# Designing a minibinder against a ribonuclease P protein

The target is the ribonuclease P protein component from Candidatus Levybacteria: MLKKKYRLVGHSLGAKRKVEDALFILRISNNKQKDSRFGFIVSKSIDKRAVVRNRVKRVFRSLIEERIAGIKPGKDFSFIIKRKAIEADRNELSRSLISVLRKEEVLNEKTNS

The starting design is a minibinder of 63 residues: HRFAFIRRMSREERKRFLYRLVDVYFELQFERERVPKGSAASRRLNEMIAEVEEVIDRVSALQ

Predicted starting complex, target first:
Amino acid sequence: MLKKKYRLVGHSLGAKRKVEDALFILRISNNKQKDSRFGFIVSKSIDKRAVVRNRVKRVFRSLIEERIAGIKPGKDFSFIIKRKAIEADRNELSRSLISVLRKEEVLNEKTNS
Amino acid sequence: HRFAFIRRMSREERKRFLYRLVDVYFELQFERERVPKGSAASRRLNEMIAEVEEVIDRVSALQ
């Protein structure tokens, strides 16, 4: 479960980058805090059932949890989930997430780059 | 209808509006965390959050 300190709340200052993917829209900005923060919105227009919407959020949070040490700190990530994400399996979601994070250069530079 | 103005927006205007709504949503979440649960302030913020969610749904349905 993604720790509360990594959950996006409040106002993001600074320029926001927008990335459109087939499964979500991602907006990235710098924050004034140590830890990066992640927020997820799943509209009821995509699925009326709160159980379904919450399940998709949990999958995304889990995927972020797996990679939190490898994501650059000090950034706010806002995900607007698209309908196709409801239909995607975990591997498809993971591949899209990693691809976008890599392309946007928000993954840490490690000794084994 | 009270949301008719959304239909009059261009696709790009609706996208920008959606982004601002999402920002407001997270700001309201922050304010709610700073007030006691069950307080009048908390109930008012819950209502505001629900309203913002409604508008997000309306904009998203047109995308």

The site spans several target strands and their neighboring loops. The binder's second helix lies across it, setting Leu18, Tyr19, Val22, Tyr25 and Phe26 against a hydrophobic patch around target Ile41 and Ile80. On one side are the target's positively charged Lys16, Lys18 and Arg27, and on another is its loop from Leu8 to His11. From the binder's third helix, Asp57 reaches target Ser43 and Lys44.

Every structure and outcome described here is a computational prediction, not a measurement. Each trial makes one or more swaps in the best binder so far, called the reference.

1. What does Y19Q do to the starting design? Result: predicted affinity falls. Binder Tyr19 rests against target Lys18, Arg27 and Ile80, and its backbone hydrogen bonds to that arginine. Glutamine lacks the broad ring, so it probably covers the isoleucine and the carbon stems of the charged residues less well. The variant has no reliable pose to confirm this.

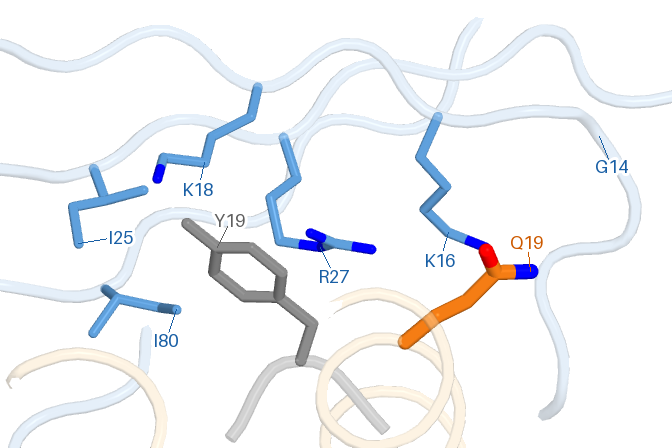
Y19Q near target Lys18, Arg27 and Ile80, with the old side chain in gray, the new one in orange and target residues in blue. Throughout, dashed lines are the polar contacts of just the one model drawn; the description keeps to bonds found in a majority of the models.

2. How does Y19R+F30N+I56L fare? Result: a large predicted loss. The binder gives up two rings, Tyr19 and Phe30, the latter lying on target Val9 and Gly10. Its Ile56 only grazes target Ile41 and Ser43. Lost aromatic packing and added positive charge near target Lys18 are plausible causes, but the variant cannot be placed with confidence.

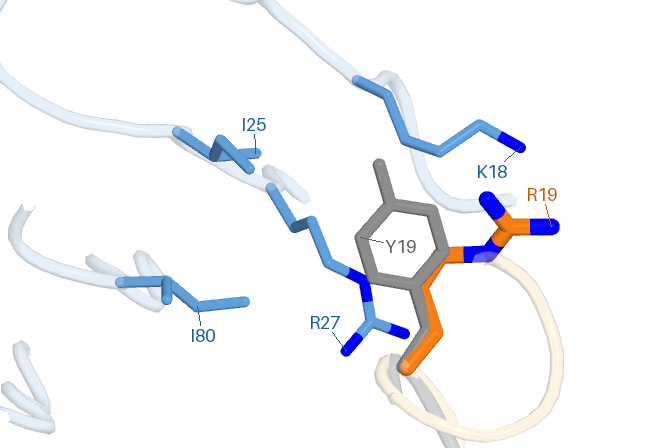
Y19R overlaid on the reference pose, beside target Lys18, Ile25, Arg27 and Ile80.

3. What follows from F26N+E27F+D57N? Result: computed binding goes down sharply, and no dependable pose emerges. In the reference, binder Phe26 nestles against target Leu8, Gly39 and Ile41. Binder Glu27 hydrogen bonds to the backbone of target His11, and binder Asp57 to target Ser43 and the Lys44 backbone. With three contact points altered together, the blame cannot be divided.

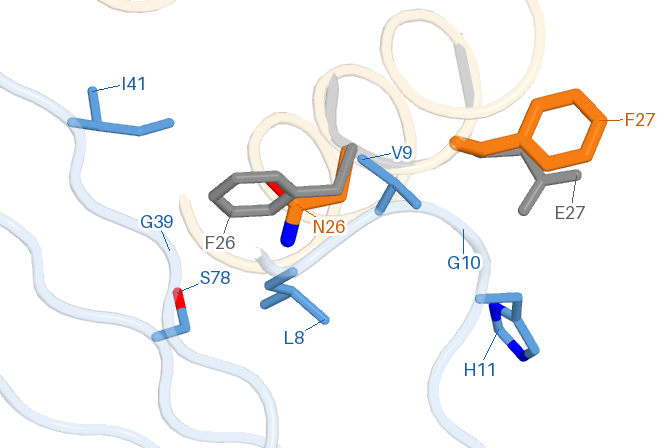
F26N+E27F overlaid on the reference pose, with target Leu8, Gly10, His11, Gly39 and Ile41.

4. What about F26K alone? Result: the swap is expected to reduce affinity greatly. It replaces a flat, nonpolar ring with a flexible, charged chain. Target Leu8, Gly39 and Ile41 offer no opposite charge, so burying a lysine there is likely to be costly. Where this variant would sit is uncertain.

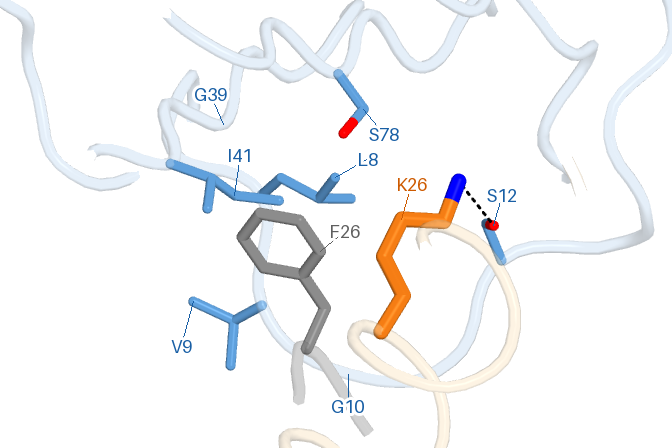
F26K among target Leu8, Gly10, Gly39 and Ile41.

5. Where does L18I+F30M+A61E lead? Result: predicted affinity falls steeply, with no trustworthy pose. Binder Leu18 normally touches target Ile80, binder Phe30 covers target Val9 and Gly10, and binder Ala61 hardly reaches target Ser45. Isoleucine branches closer to the backbone than leucine and may fit this helix poorly, though either of the other swaps could matter too.

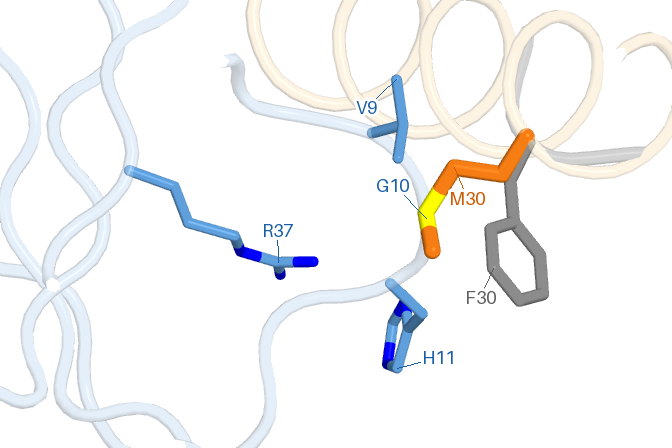
F30M overlaid on the reference pose, near target Val9, Gly10, His11 and Arg37.

6. How does F26L compare with the reference? Result: a large predicted loss, leaving the binder without a settled position. Leucine is hydrophobic, so greasiness alone appears insufficient here. Target Gly39 has no side chain, and the space above it, by target Leu8 and Ile41, may need the reach and flat face of a ring.

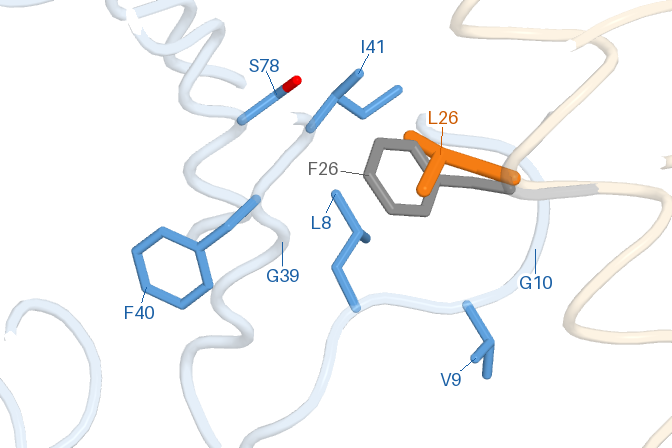
F26L overlaid on the reference pose, with target Leu8, Gly39, Phe40 and Ile41.

7. What happens with F26L+F30W? Result: computed binding goes far down. This repeats the leucine swap while enlarging the binder ring that faces target Val9 and Gly10. No convincing complex forms, which suggests that extra aromatic surface one helical turn away cannot stand in for binder Phe26.

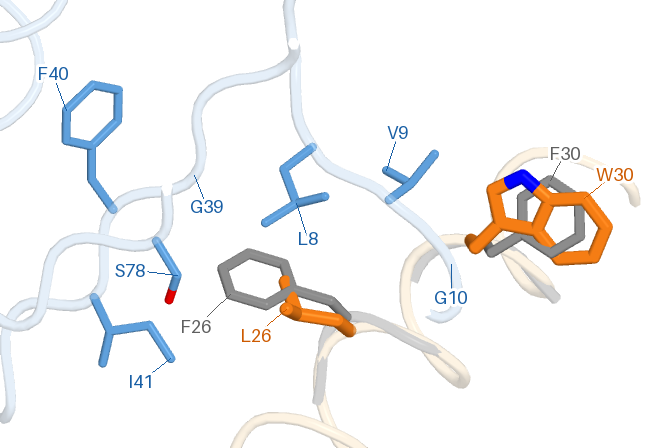
F26L+F30W overlaid on the reference pose, by target Leu8, Val9, Gly10 and Ile41.

8. What is the effect of Y19R+E27R+I56V? Result: predicted affinity is about unchanged, and the reference stays. The pose shifts. Binder Arg19 only brushes the target, binder Asp23 loses its salt bridges to target Lys16 and Arg27, and binder Val22 leaves target Ile80. In exchange, binder Val56 meets target Ile41 and Ile80, and the new arginine at binder position 27 hydrogen bonds to target His11. These and other new contacts may offset the losses.

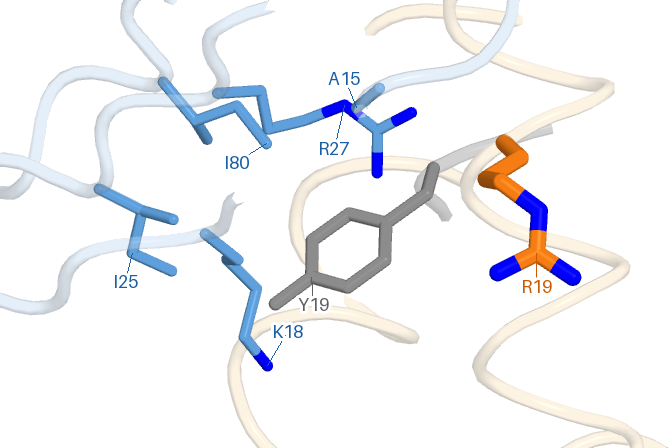
Y19R beside target Ala15, Lys18, Arg27 and Ile80.

9. How does the design respond to Y19A? Result: a predicted loss, with the pose left uncertain. Alanine suits a helix, but its methyl group cannot span target Lys18, Arg27 and Ile80 as tyrosine does. Together with the glutamine trial, this points to the ring's packing as the useful feature.

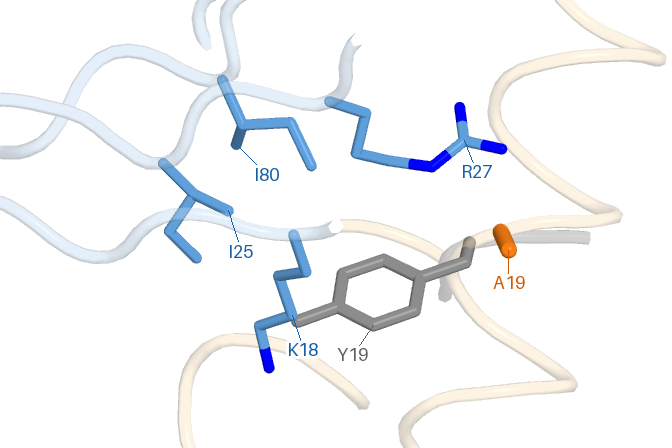
Y19A facing target Lys18, Ile25, Arg27 and Ile80.

10. What does F3Y change? Result: predicted affinity rises, and this variant becomes the reference. The swap adds a hydroxyl in a binder loop where neither ring makes lasting contact with the target. Elsewhere, binder Glu27 stops resting on target Gly10. The contacts do not explain the gain.

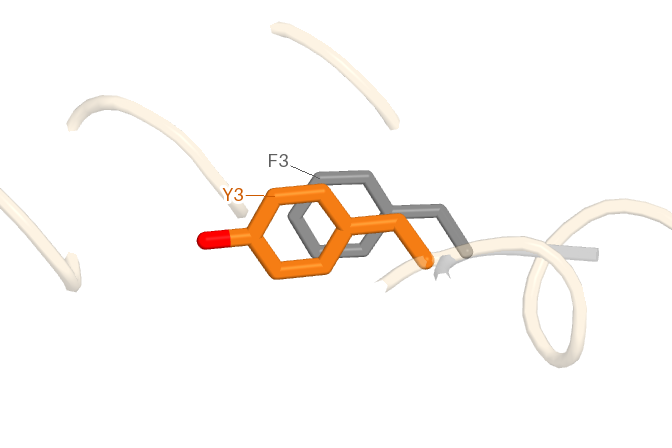
F3Y in the binder, with no target residue close enough to be drawn.

11. How does Y19F+E27Y+V55A perform? Result: computed binding goes down. Binder Phe19 keeps tyrosine's partners and adds target Ile25. Binder Tyr27 lies on target Gly10 but lacks glutamate's hydrogen bond and packing with target His11, while binder position 55 stays off the interface. Losing the histidine may outweigh the additions, which include a salt bridge from binder Glu33 to target Arg7.

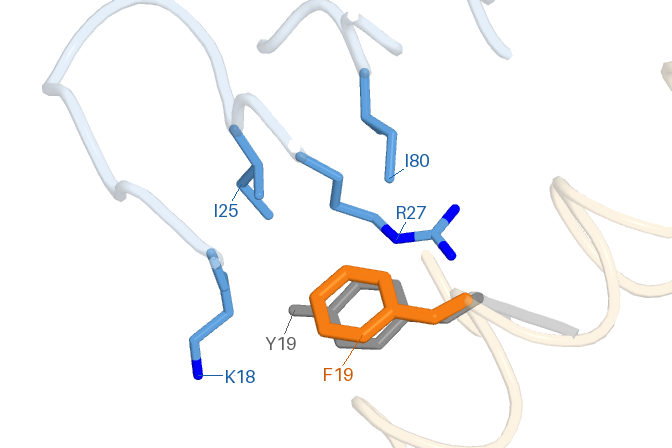
Y19F alongside target Lys18, Ile25, Arg27 and Ile80.

12. And L18I+Y19F+Q29V? Result: these swaps are expected to reduce affinity substantially. Binder Leu18 and Tyr19 both lean on target Ile80 in the reference, whereas binder Gln29 only skims target Val9. Two new beta-branched residues could strain the main binding helix, but no reliable pose is available to support that reading.

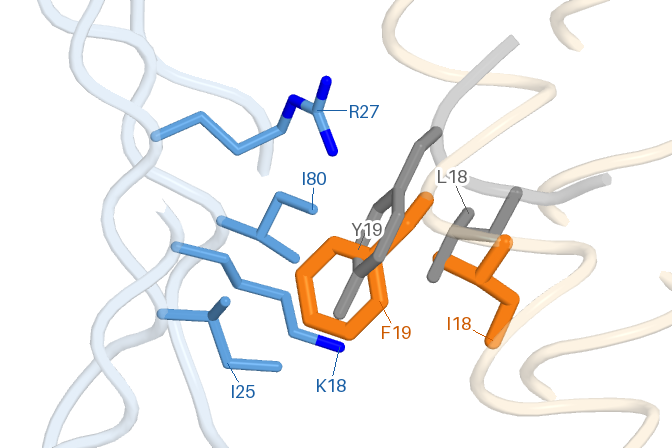
L18I+Y19F near target Lys18, Ile25, Arg27 and Ile80.

13. What comes of F26Y+E27K+E33Y? Result: predicted affinity falls. Binder Tyr26 preserves phenylalanine's contacts and adds a hydrogen bond to the backbone of target Phe40. However, binder Lys27 lets go of target His11, and binder Tyr33 finds no steady partner. The cost could lie in the looser hold on the loop or in stripping water from the new hydroxyl at position 26.

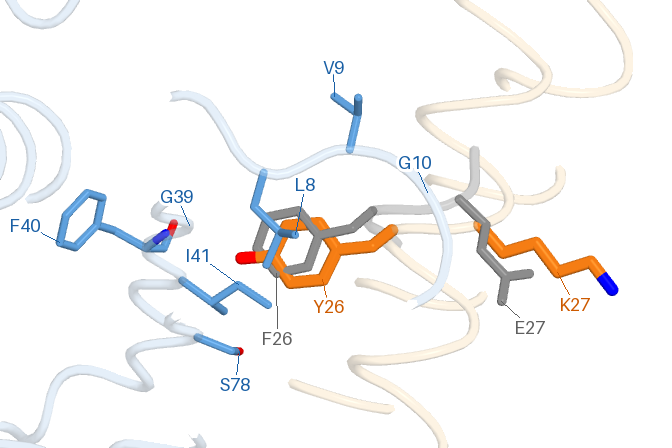
F26Y+E27K with target Leu8, Gly10, Gly39, Phe40 and Ile41.

14. How does F30V+D57W turn out? Result: a large predicted loss, with no clear placement on the target. Valine shrinks the binder's cover over target Val9 and Gly10. Tryptophan puts a bulky ring where a small carboxylate accepts hydrogen bonds from target Ser43 and the Lys44 backbone. Either change could be responsible.

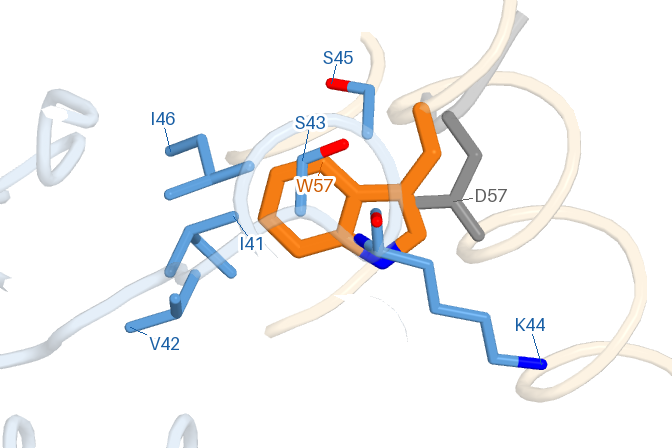
D57W overlaid on the reference pose, beside target Ser43, Lys44 and Ser45.

15. What does K15E+E27Y+F30G do? Result: a large predicted gain, and all three swaps enter the reference. Binder Lys15 scarcely meets target Glu20, but its glutamate replacement forms a salt bridge with target Lys18. Binder Tyr27 trades a hydrogen bond to target His11 for packing across both Gly10 and His11, while binder Gly30 largely withdraws from that loop. Charge pairing probably helps, and removing one ring may make room for the other, but no swap is tested alone.

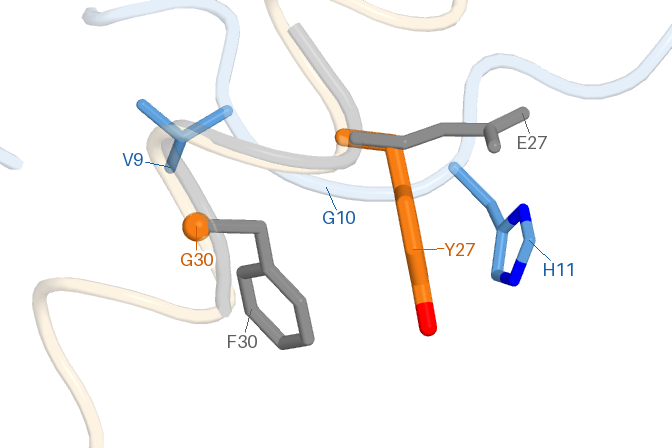
E27Y+F30G against target Val9, Gly10 and His11.

16. What happens with S60L? Result: computed binding goes down. Serine at this spot in the binder's third helix makes only glancing contact with target Ser43 and Ser45, whereas leucine presses on target Ser43 and Ile80. The added packing does not account for a loss, though a bulky nonpolar group might crowd this polar edge.

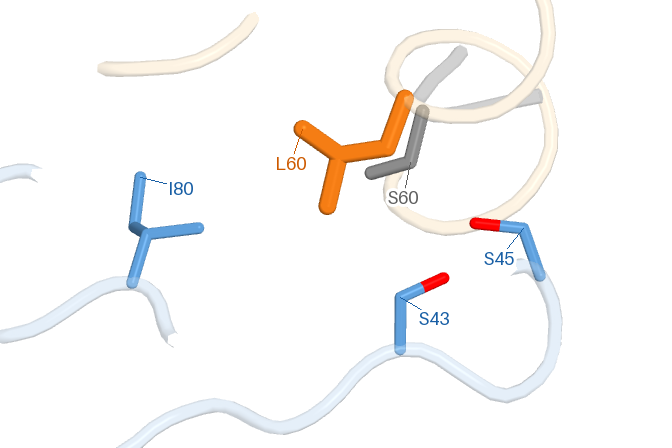
S60L near target Ser43, Ser45 and Ile80.

17. How does Y19F+E33Q fare? Result: the pair is expected to enhance affinity, and both swaps are carried forward. Binder Phe19 retains target Lys18, Arg27 and Ile80 and adds Ile25, a suitable neighbor for a ring without a hydroxyl. Binder Gln33 touches target Val9 just as glutamate does, minus the charge. Either could help, and since Y19F also appears in losing combinations, any benefit may depend on context.

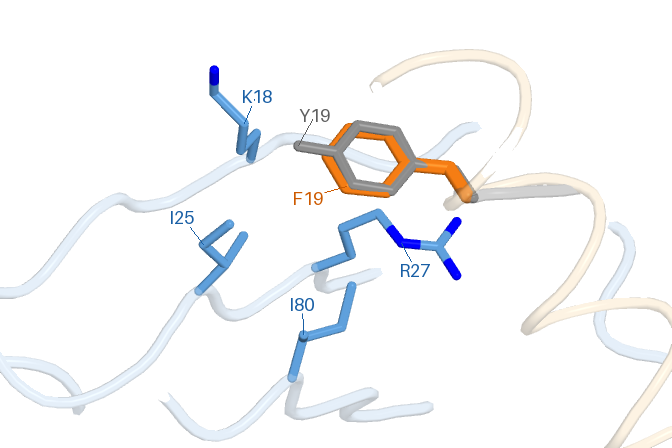
Y19F among target Lys18, Ile25, Arg27 and Ile80.

18. What is the effect of E15L+F26Y? Result: a predicted loss. Binder Leu15 removes a like-charge pairing with target Glu20, but also the salt bridge to target Lys18. Binder Tyr26 again bonds to the target Phe40 backbone, while binder Phe19 loses its backbone hydrogen bond and binder Tyr27 slips off target Gly10. The missing salt bridge is a reasonable suspect, although the tyrosine may contribute.

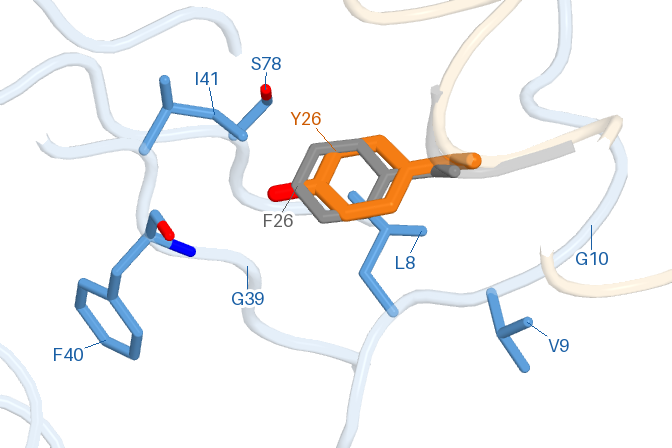
F26Y beside target Leu8, Gly39, Phe40 and Ile41.

19. Where does F19L+D23G+D57G lead? Result: predicted affinity falls, and the binder shifts. Its Leu19 lies on target Ala15, away from the ring's former partners. The glycines remove the salt bridge to target Arg27 and the hydrogen bonds to target Ser43 and Lys44, and may loosen their helices. Binder Tyr27 also leaves the target loop. A new salt bridge from binder Glu15 to target Arg27 apparently cannot compensate.

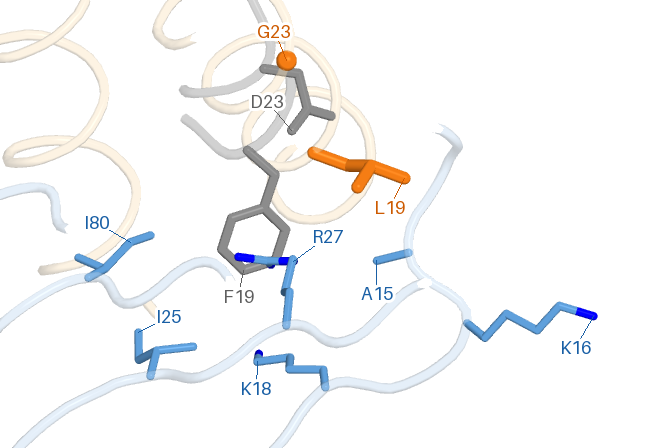
F19L+D23G with target Ala15, Lys16, Lys18, Arg27 and Ile80.

The best design comes from trial 17 and carries F3Y+K15E+Y19F+E27Y+F30G+E33Q. It has a confidently modelled interface and shows a large predicted gain over the start.

Its sequence is: HRYAFIRRMSREERERFLFRLVDVYFYLQGERQRVPKGSAASRRLNEMIAEVEEVIDRVSALQ

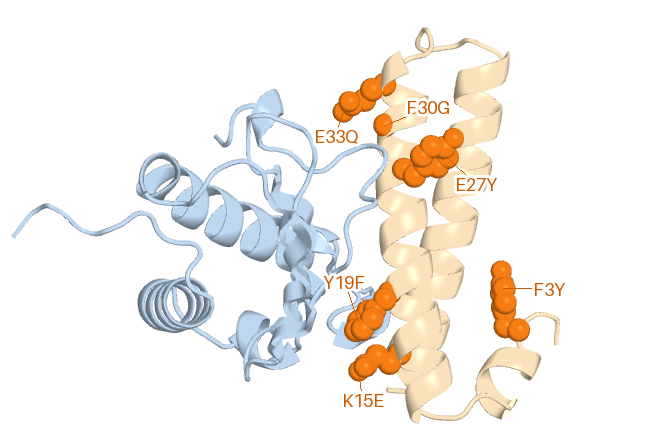
The final complex, with the target in pale blue, the binder in pale orange and side chains that differ from the start as orange spheres.

What does this target want from a binder? The predictions favor a helix with a nonpolar face, with binder Leu18, Val22 and Tyr25 covering target Ile41 and Ile80 alongside two key rings. The clearest preference is for phenylalanine at binder position 26, against target Leu8, Gly39 and Ile41. Binder position 19 favors phenylalanine or tyrosine, lying across target Lys18, Arg27 and Ile80.

Around that core, the favored design uses acidic side chains: binder Glu15 pairs with target Lys18, binder Asp23 with target Arg27, and binder Asp57 with target Ser43 and the Lys44 backbone. Over the target's Val9 to His11 loop, it combines binder Tyr27, Gly30 and Gln33. These positions change only alongside others, so their individual worth is less certain.

The predictions argue against leucine or lysine at binder position 26, alanine or glutamine at 19, and leucine at 60. Every combination that introduces Ile18 or Tyr26 into the binder, or replaces its Asp57, also gives a predicted loss. They favor keeping the aromatic core intact and matching the charges and hydrogen bond donors around it.